The target is Cas2, a bacterial CRISPR-associated endoribonuclease. The site is a face of beta strands and neighboring loops, where hydrophobic side chains lie among polar and charged ones.

Target sequence: MYVLVVYDVAVKRIDKIRKLLKRQLNWVQNSVFEGELTSAGFEAMKKAISRVIKKDEDSVLIYKIKDEKWVNKTVIGLEKADTKNFL

The starting binder is a nanobody: DVQLQESGGGSVQAGGSLTLSCTASGLDTSYLITGWYRQAPGKERELIATIILGDLTIYKDSVQGRFIITRDNTGDNTKSTVTLQMNRLKPEDTAVYYCNTYEIGKRRDTWGQGTRVTVSS

Predicted complex (target, then binder):
């Protein structure tokens, strides 16, 4: 599966999140990674993110891309209520 | 490959507004990340605003609440126009502004030529 990961994480945790994402994904720009994952790799990444972030402060969004279409969005942490710009 | 055309910019007094525009053209512009960077004299280029899938926006703290990034794609997805509305401009916003488009999955980006913005006190 191909994923795009976007994060909004407190400064003190940024280095940890960047390091864990770099293991499996490619850096695109500040707060954005992308790349190919196996199903096992995806589950392992979600667990690693959950151990690093503070769920009442941080937000991690994972978009699954299939056949060049956005087919799924997974949120870890805050729903980003202030992301009402999604529309 | 994506082709870019930037427009906008110029000189304005502090408190004023400017609008920058970046149009990406290509076979499929629906999977682009578009960001605005700026570089002040003697400073490193910095990312200040970006728009990604589902029109999710991310802003650097120094521009949050003053700058608004929006995107308009043609129905056939051959063009994507991203606009940066810059409000309540400060002399510190003086820089060359660059549009960057990134093709998700292709790991390829394209830079605009740069647009000068000058804010006088």
């Amino acid at each position: 599966m191909y994923v795009l990961v976007v994060y909004d994480v407190a400064v003190k945790r940024i280095d940890k999140i960047r390091k864990l994402l770099k293991r499996q994904l490619n850096w695109v720009q500040n707060s954005v990674f992308e790349g190919e994952l196996t199903s096992a790799g995806f589950e392992a990444m979600k667990k690693a993110i959950s151990r690093v972030i503070k769920k009442d402060e941080d937000s991690v969004l994972i978009y699954k891309i299939k056949d060049e279409k956005w087919v799924n969005k997974t949120v870890i942490g805050l729903e980003k209520a202030d992301t009402k710009n999604f529309l | 490959d994506v082709q870019l055309q930037e427009s906008g910019g110029g000189s304005v007094q502090a408190g004023g507004s400017l609008t920058l525009s970046c149009t990406a053209s290509g076979l499929d512009t629906s999977y682009l990340i578009t960001g605005w960077y700026r570089q002040a004299p003697g400073k490193e280029r910095e990312l200040i605003a970006t728009i990604i899938l589902g029109d999710l926006t991310i802003y650097k703290d120094s521009v949050q609440g003053r700058f608004i990034i929006t995107r308009d794609n043609t129905g056939d997805n051959t063009k994507s126009t991203v606009t940066l509305q810059m409000n309540r401009l400060k002399p510190e916003d003086t820089a060359v502004y660059y549009c960057n488009t990134y093709e998700i999955g292709k790991r390829r980006d394209t830079w605009g030529q740069g647009t000068r913005v000058t804010v006088s006190s």

Residues are numbered sequentially along each chain, not by an antibody scheme. All structures and binding changes here come from computational predictions of the interface, and none is measured. Each variant is built on the best design so far, called the baseline, and compared with it.

The first edit, I52->R, replaces a CDR2 isoleucine that rests against the target's V6. It is predicted to weaken binding, and the variant has no reliable pose. A long, charged side chain probably suits this hydrophobic spot poorly.

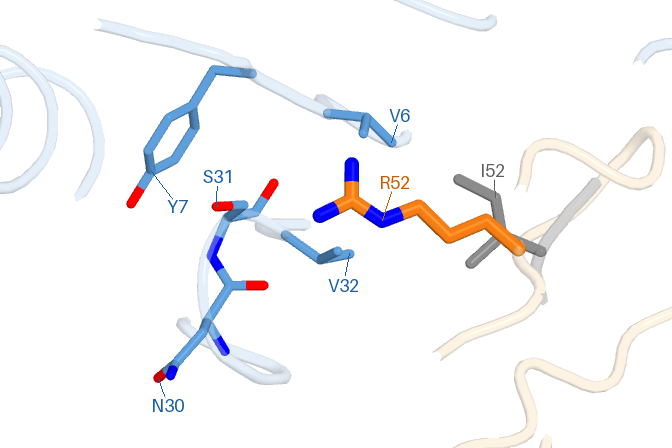
I52->R overlaid on the baseline pose, with the old side chain gray, the new one orange, and target residues including V6, S31 and V32 blue. Dashes in these pictures mark polar contacts in a single prediction; the text follows the consensus of the predictions, so the two can differ.

In CDR1, Y31->W changes a tyrosine that lies against target I65, E68 and K69 and hydrogen bonds to the backbone of E68, K69 and W70. Predicted binding is essentially unchanged, so tyrosine stays. Tryptophan keeps the packing without the hydrogen bonds, and its larger ring may make up the difference.

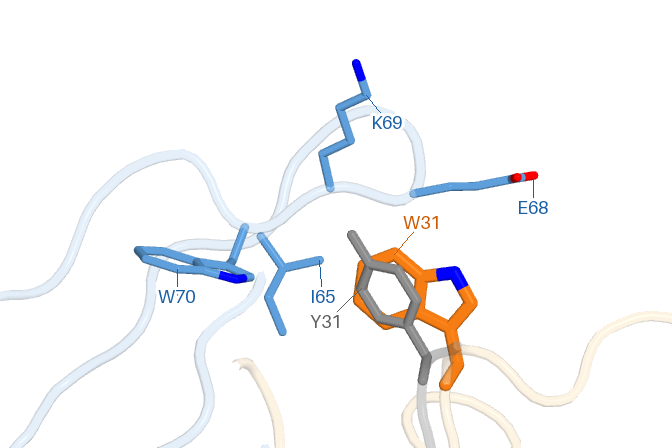
Y31->W beside target I65, E68, K69 and W70.

L53->S/R107->Q alters a CDR2 leucine touching target L4 and Y63 and a CDR3 arginine touching target N26. The pair is computed to be unfavorable and cannot be placed with confidence. Both side chains get shorter, which may cost packing, but their effects cannot be separated.

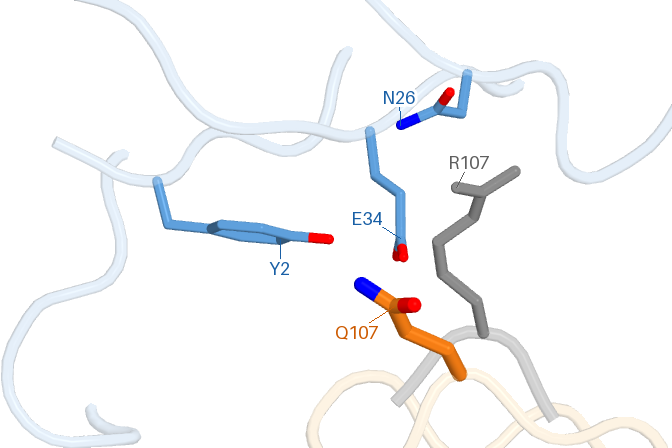
R107->Q overlaid on the baseline pose, near target Y2, N26 and E34.

R107->I edits only the arginine that meets target N26. Binding is predicted to weaken, with no dependable pose. A branched hydrocarbon may be a poor partner for this polar part of the site.

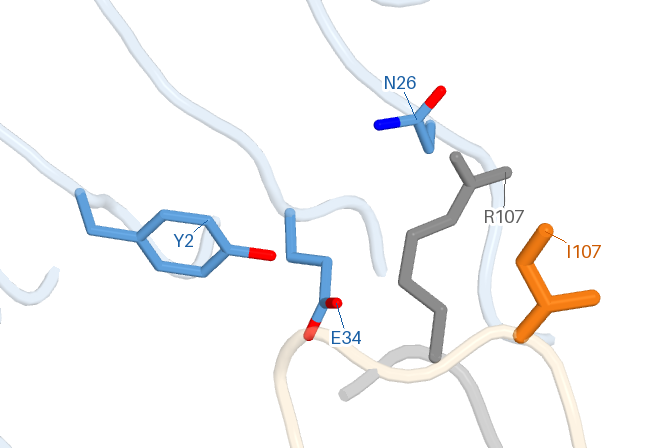
R107->I overlaid on the baseline pose, near target Y2, N26 and E34.

D28->S/I104->V changes a CDR1 aspartate near the target's like-charged E68 and a CDR3 isoleucine that grazes target Y2, L4, E34 and I65. This variant is computed to be favorable and becomes the baseline. Serine only brushes E68, while valine settles against Y2. Less charge repulsion, a better fit in CDR3, or both could be responsible.

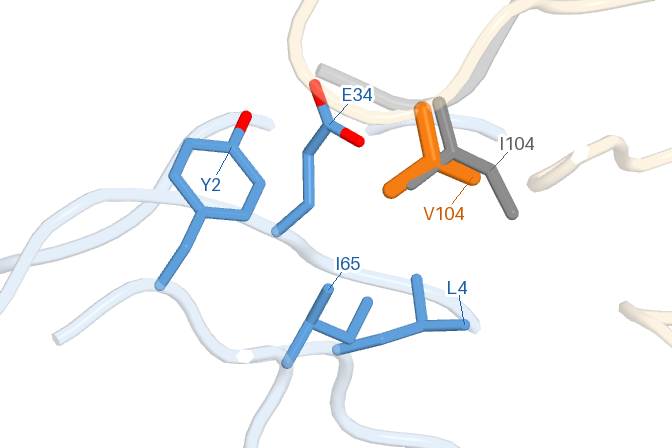
I104->V among target Y2, L4, E34 and I65.

Back in CDR2, L56->R replaces a leucine in contact with target V6. The edit is predicted to strengthen binding and is carried forward. Arginine lies along target L61 and K80, while the binder's I58 loses contact with target F86. Since K80 is also positive, the benefit more likely comes from the side chain's reach than from charge pairing.

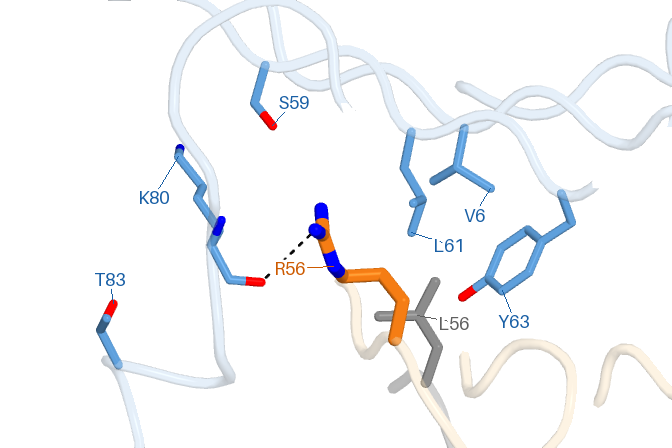
L56->R with target V6, L61, Y63 and K80.

I52->M puts methionine in place of the isoleucine on target V6. Binding is predicted to weaken sharply, and no trustworthy pose emerges. Hydrophobicity alone seems insufficient here, so isoleucine's compact, branched shape may matter.

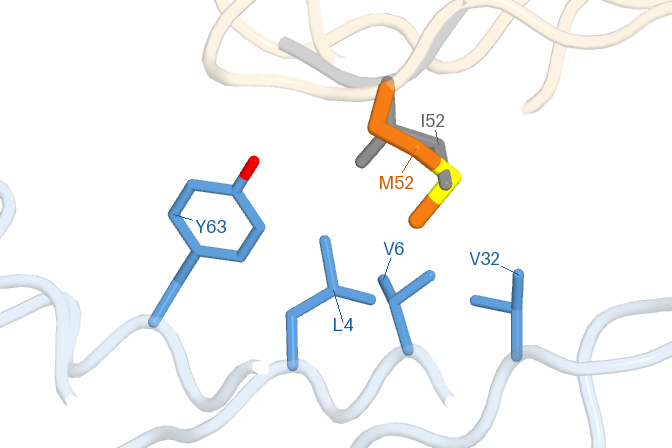
I52->M overlaid on the baseline pose, near target L4, V6, V32 and Y63.

R56->N/G105->Q edits the arginine lying along target L61 and K80, together with a CDR3 glycine whose backbone hydrogen bonds to target E34. The combination is computed to be highly unfavorable, and its placement is uncertain. Lost reach at 56 or crowding at 105 could each contribute.

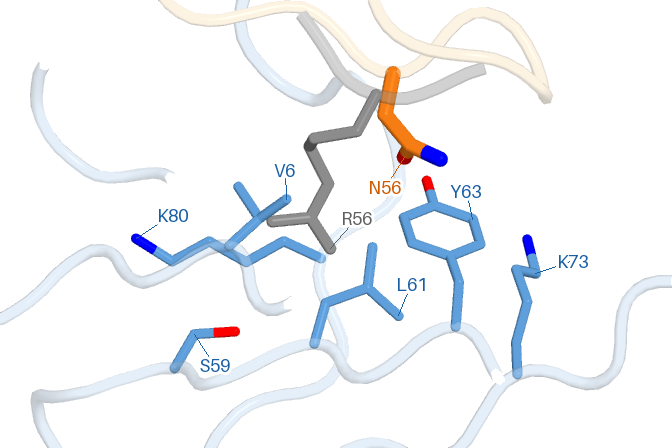
R56->N overlaid on the baseline pose, near target L61, Y63 and K80.

G105->S adds just a small side chain to the glycine bonded to target E34. The result is a large predicted weakening of binding, without a reliable pose. The loop may need glycine's flexibility or tiny size to bring its backbone up to E34, which would also fit the glutamine variant.

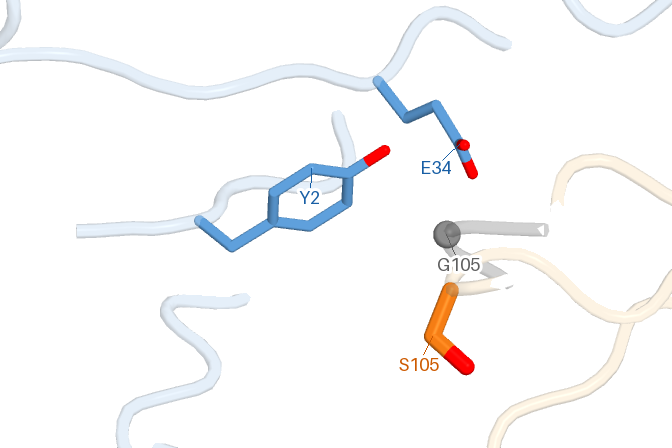
G105->S overlaid on the baseline pose, near target Y2 and E34.

I58->L moves the branch point of a CDR2 side chain that touches target V6. It is computed to be favorable and joins the baseline. Leucine keeps V6 and also reaches target T83 and F86. The binder's L47 gains contact with target Q29 and F86, and its T50 with F86. Leucine's shape apparently helps a cluster form around that phenylalanine.

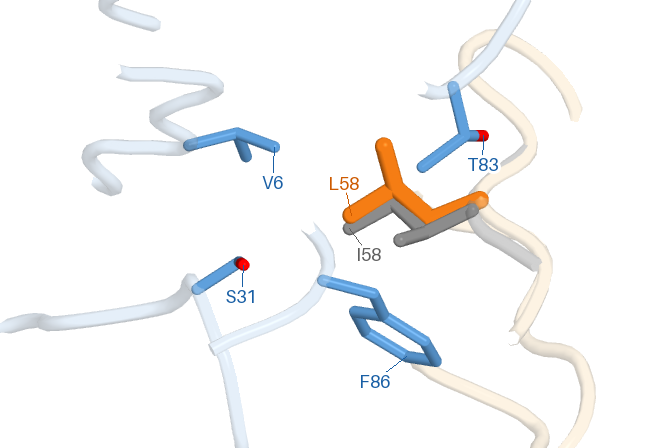
I58->L with target V6, S31, T83 and F86.

R56->L restores the original leucine where arginine now rests on target L61. This is predicted to weaken binding greatly. Leucine touches target V6, L61 and Y63, and binder T50 gains packing with target Q29. However, binder L47 and T50 leave target F86, and binder D55 loses its hydrogen bond to target Y63. Losses elsewhere seem to outweigh the richer local packing.

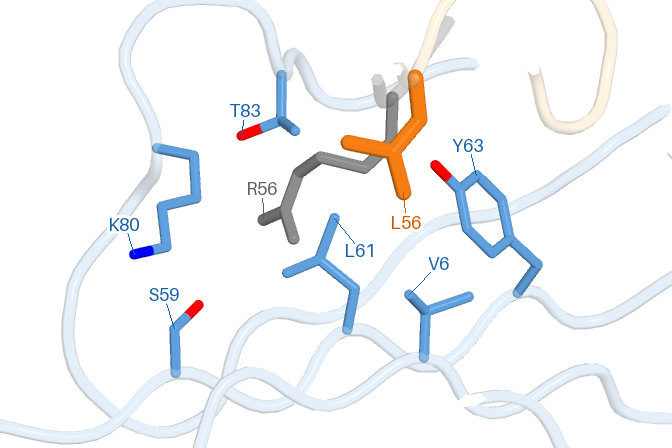
R56->L with target V6, L61, Y63 and K80.

With I52->W, an aromatic side chain replaces the isoleucine against target V6. The edit is computed to be very unfavorable, and the binder finds no convincing placement. Taken with arginine and methionine, this suggests a snug space that resists longer or bulkier residues.

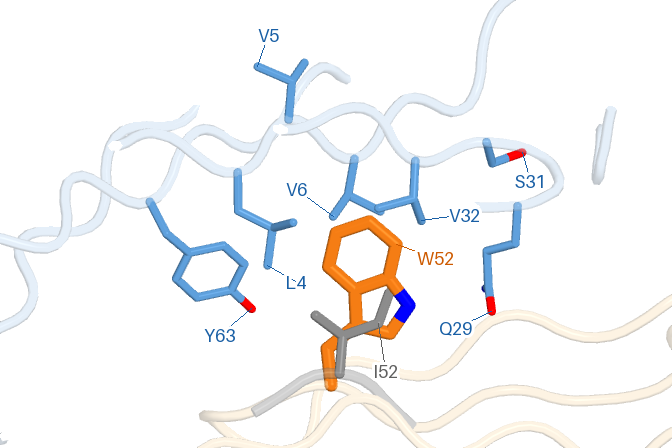
I52->W overlaid on the baseline pose, near target L4, V6, V32 and Y63.

L58->Y exchanges the leucine that spans target V6, T83 and F86. Predicted binding weakens substantially. Tyrosine retains T83 and F86 but loses V6. The binder's Y59 and Q64 also lose hydrogen bonds to T83, and its L47 parts from target Q29. The ring may be too large to fit without displacing its neighbors.

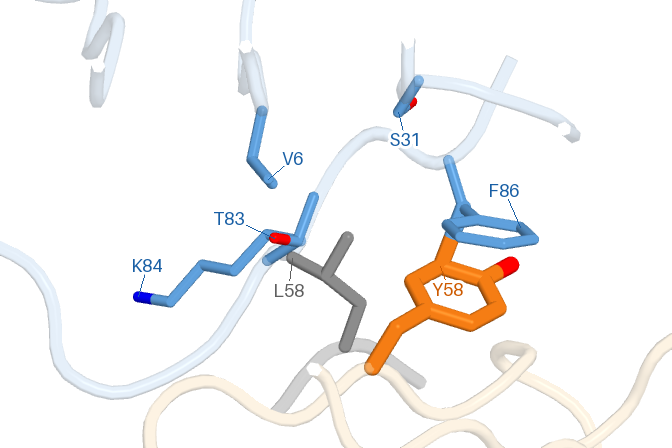
L58->Y with target V6, T83 and F86.

G54->W/K106->Y places aromatic residues at CDR2 and CDR3 positions that have no consistent contact with the target. The variant is computed to be strongly unfavorable. Tryptophan meets target Y63, while tyrosine finds no stable partner. The pose shifts, and binder D55 loses its hold on target Y63 and K73. Tryptophan may be displacing D55, though neither edit is tested alone.

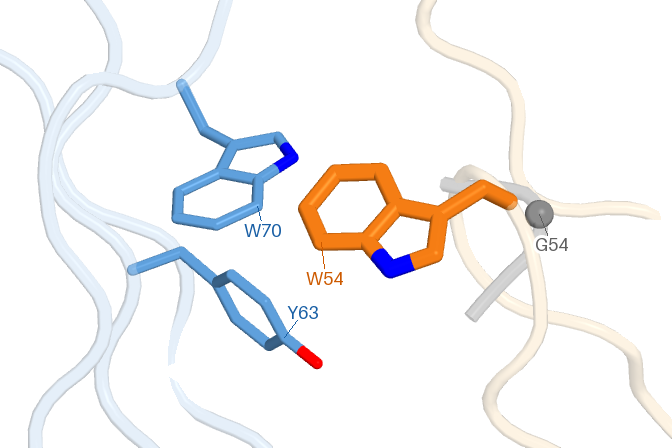
G54->W beside target Y63 and W70.

D55->Q neutralizes that CDR2 aspartate, which packs against and hydrogen bonds to target Y63 and forms a salt bridge with target K73. Binding is predicted to weaken markedly. Glutamine keeps the hydrogen bond and touches target L87, but the salt bridge is gone. Binder L47 and T50 also lose target F86, and binder L58 loses target T83. The negative charge probably helps hold the loop in position.

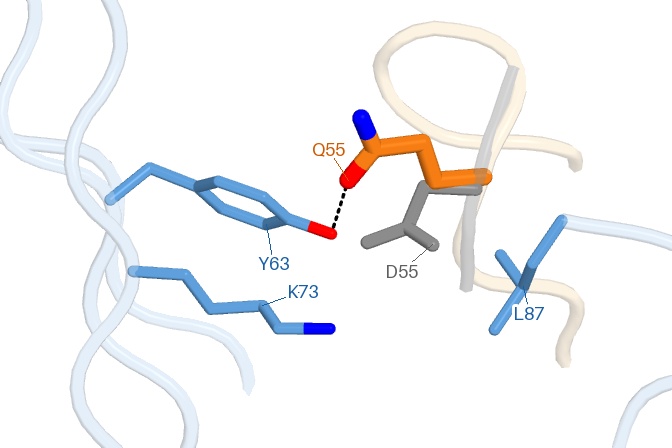
D55->Q with target Y63, K73 and L87.

G54->D/L58->I changes the glycine that lacks a regular partner and the leucine on target V6, T83 and F86. Together the edits are computed to be highly unfavorable. The new aspartate hydrogen bonds to target Y63, packs against Y63 and W70, and pairs with K73, while isoleucine keeps only T83. Binder D55 loses its hydrogen bond to Y63, and binder R56 now sits near the like-charged K73. Competition between the aspartates or thinner packing at 58 may explain the result.

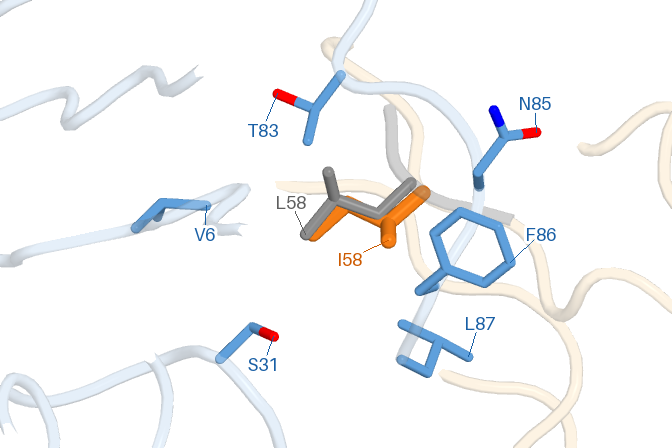
L58->I with target V6, T83 and F86.

The best design overall carries D28->S/L56->R/I58->L/I104->V. It is predicted to bind far more strongly than the starting nanobody, although its modelled interface is only moderately certain.

Final sequence: DVQLQESGGGSVQAGGSLTLSCTASGLSTSYLITGWYRQAPGKERELIATIILGDRTLYKDSVQGRFIITRDNTGDNTKSTVTLQMNRLKPEDTAVYYCNTYEVGKRRDTWGQGTRVTVSS

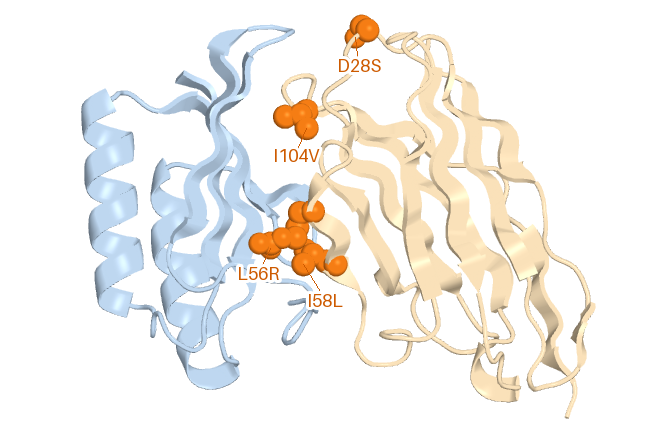
The final complex, with the target pale blue, the binder pale orange, and side chains that differ from the start as orange spheres.

Against this target, the predictions favor a CDR2 with closely fitted aliphatic side chains: I52 on target V6, L53 on target L4 and Y63, and L58 across target V6, T83 and F86, with binder L47 and T50 also meeting F86. They also favor a negative charge at binder position 55, facing target Y63 and K73, and a long arginine at 56, along target L61.

In CDR1, either tyrosine or tryptophan serves at 31. In CDR3, the predictions favor glycine at 105, which joins binder Y102 in bonding to target E34, and arginine at 107, beside target N26. Serine at 28 and valine at 104 are supported only as a pair.

The predictions disfavor longer or bulkier residues at 52, tyrosine at 58, a side chain at 105, and edits that disturb D55. New contacts at an edited position appear to be worth little when they cost the binder its existing hold around target Y63, K73 and F86.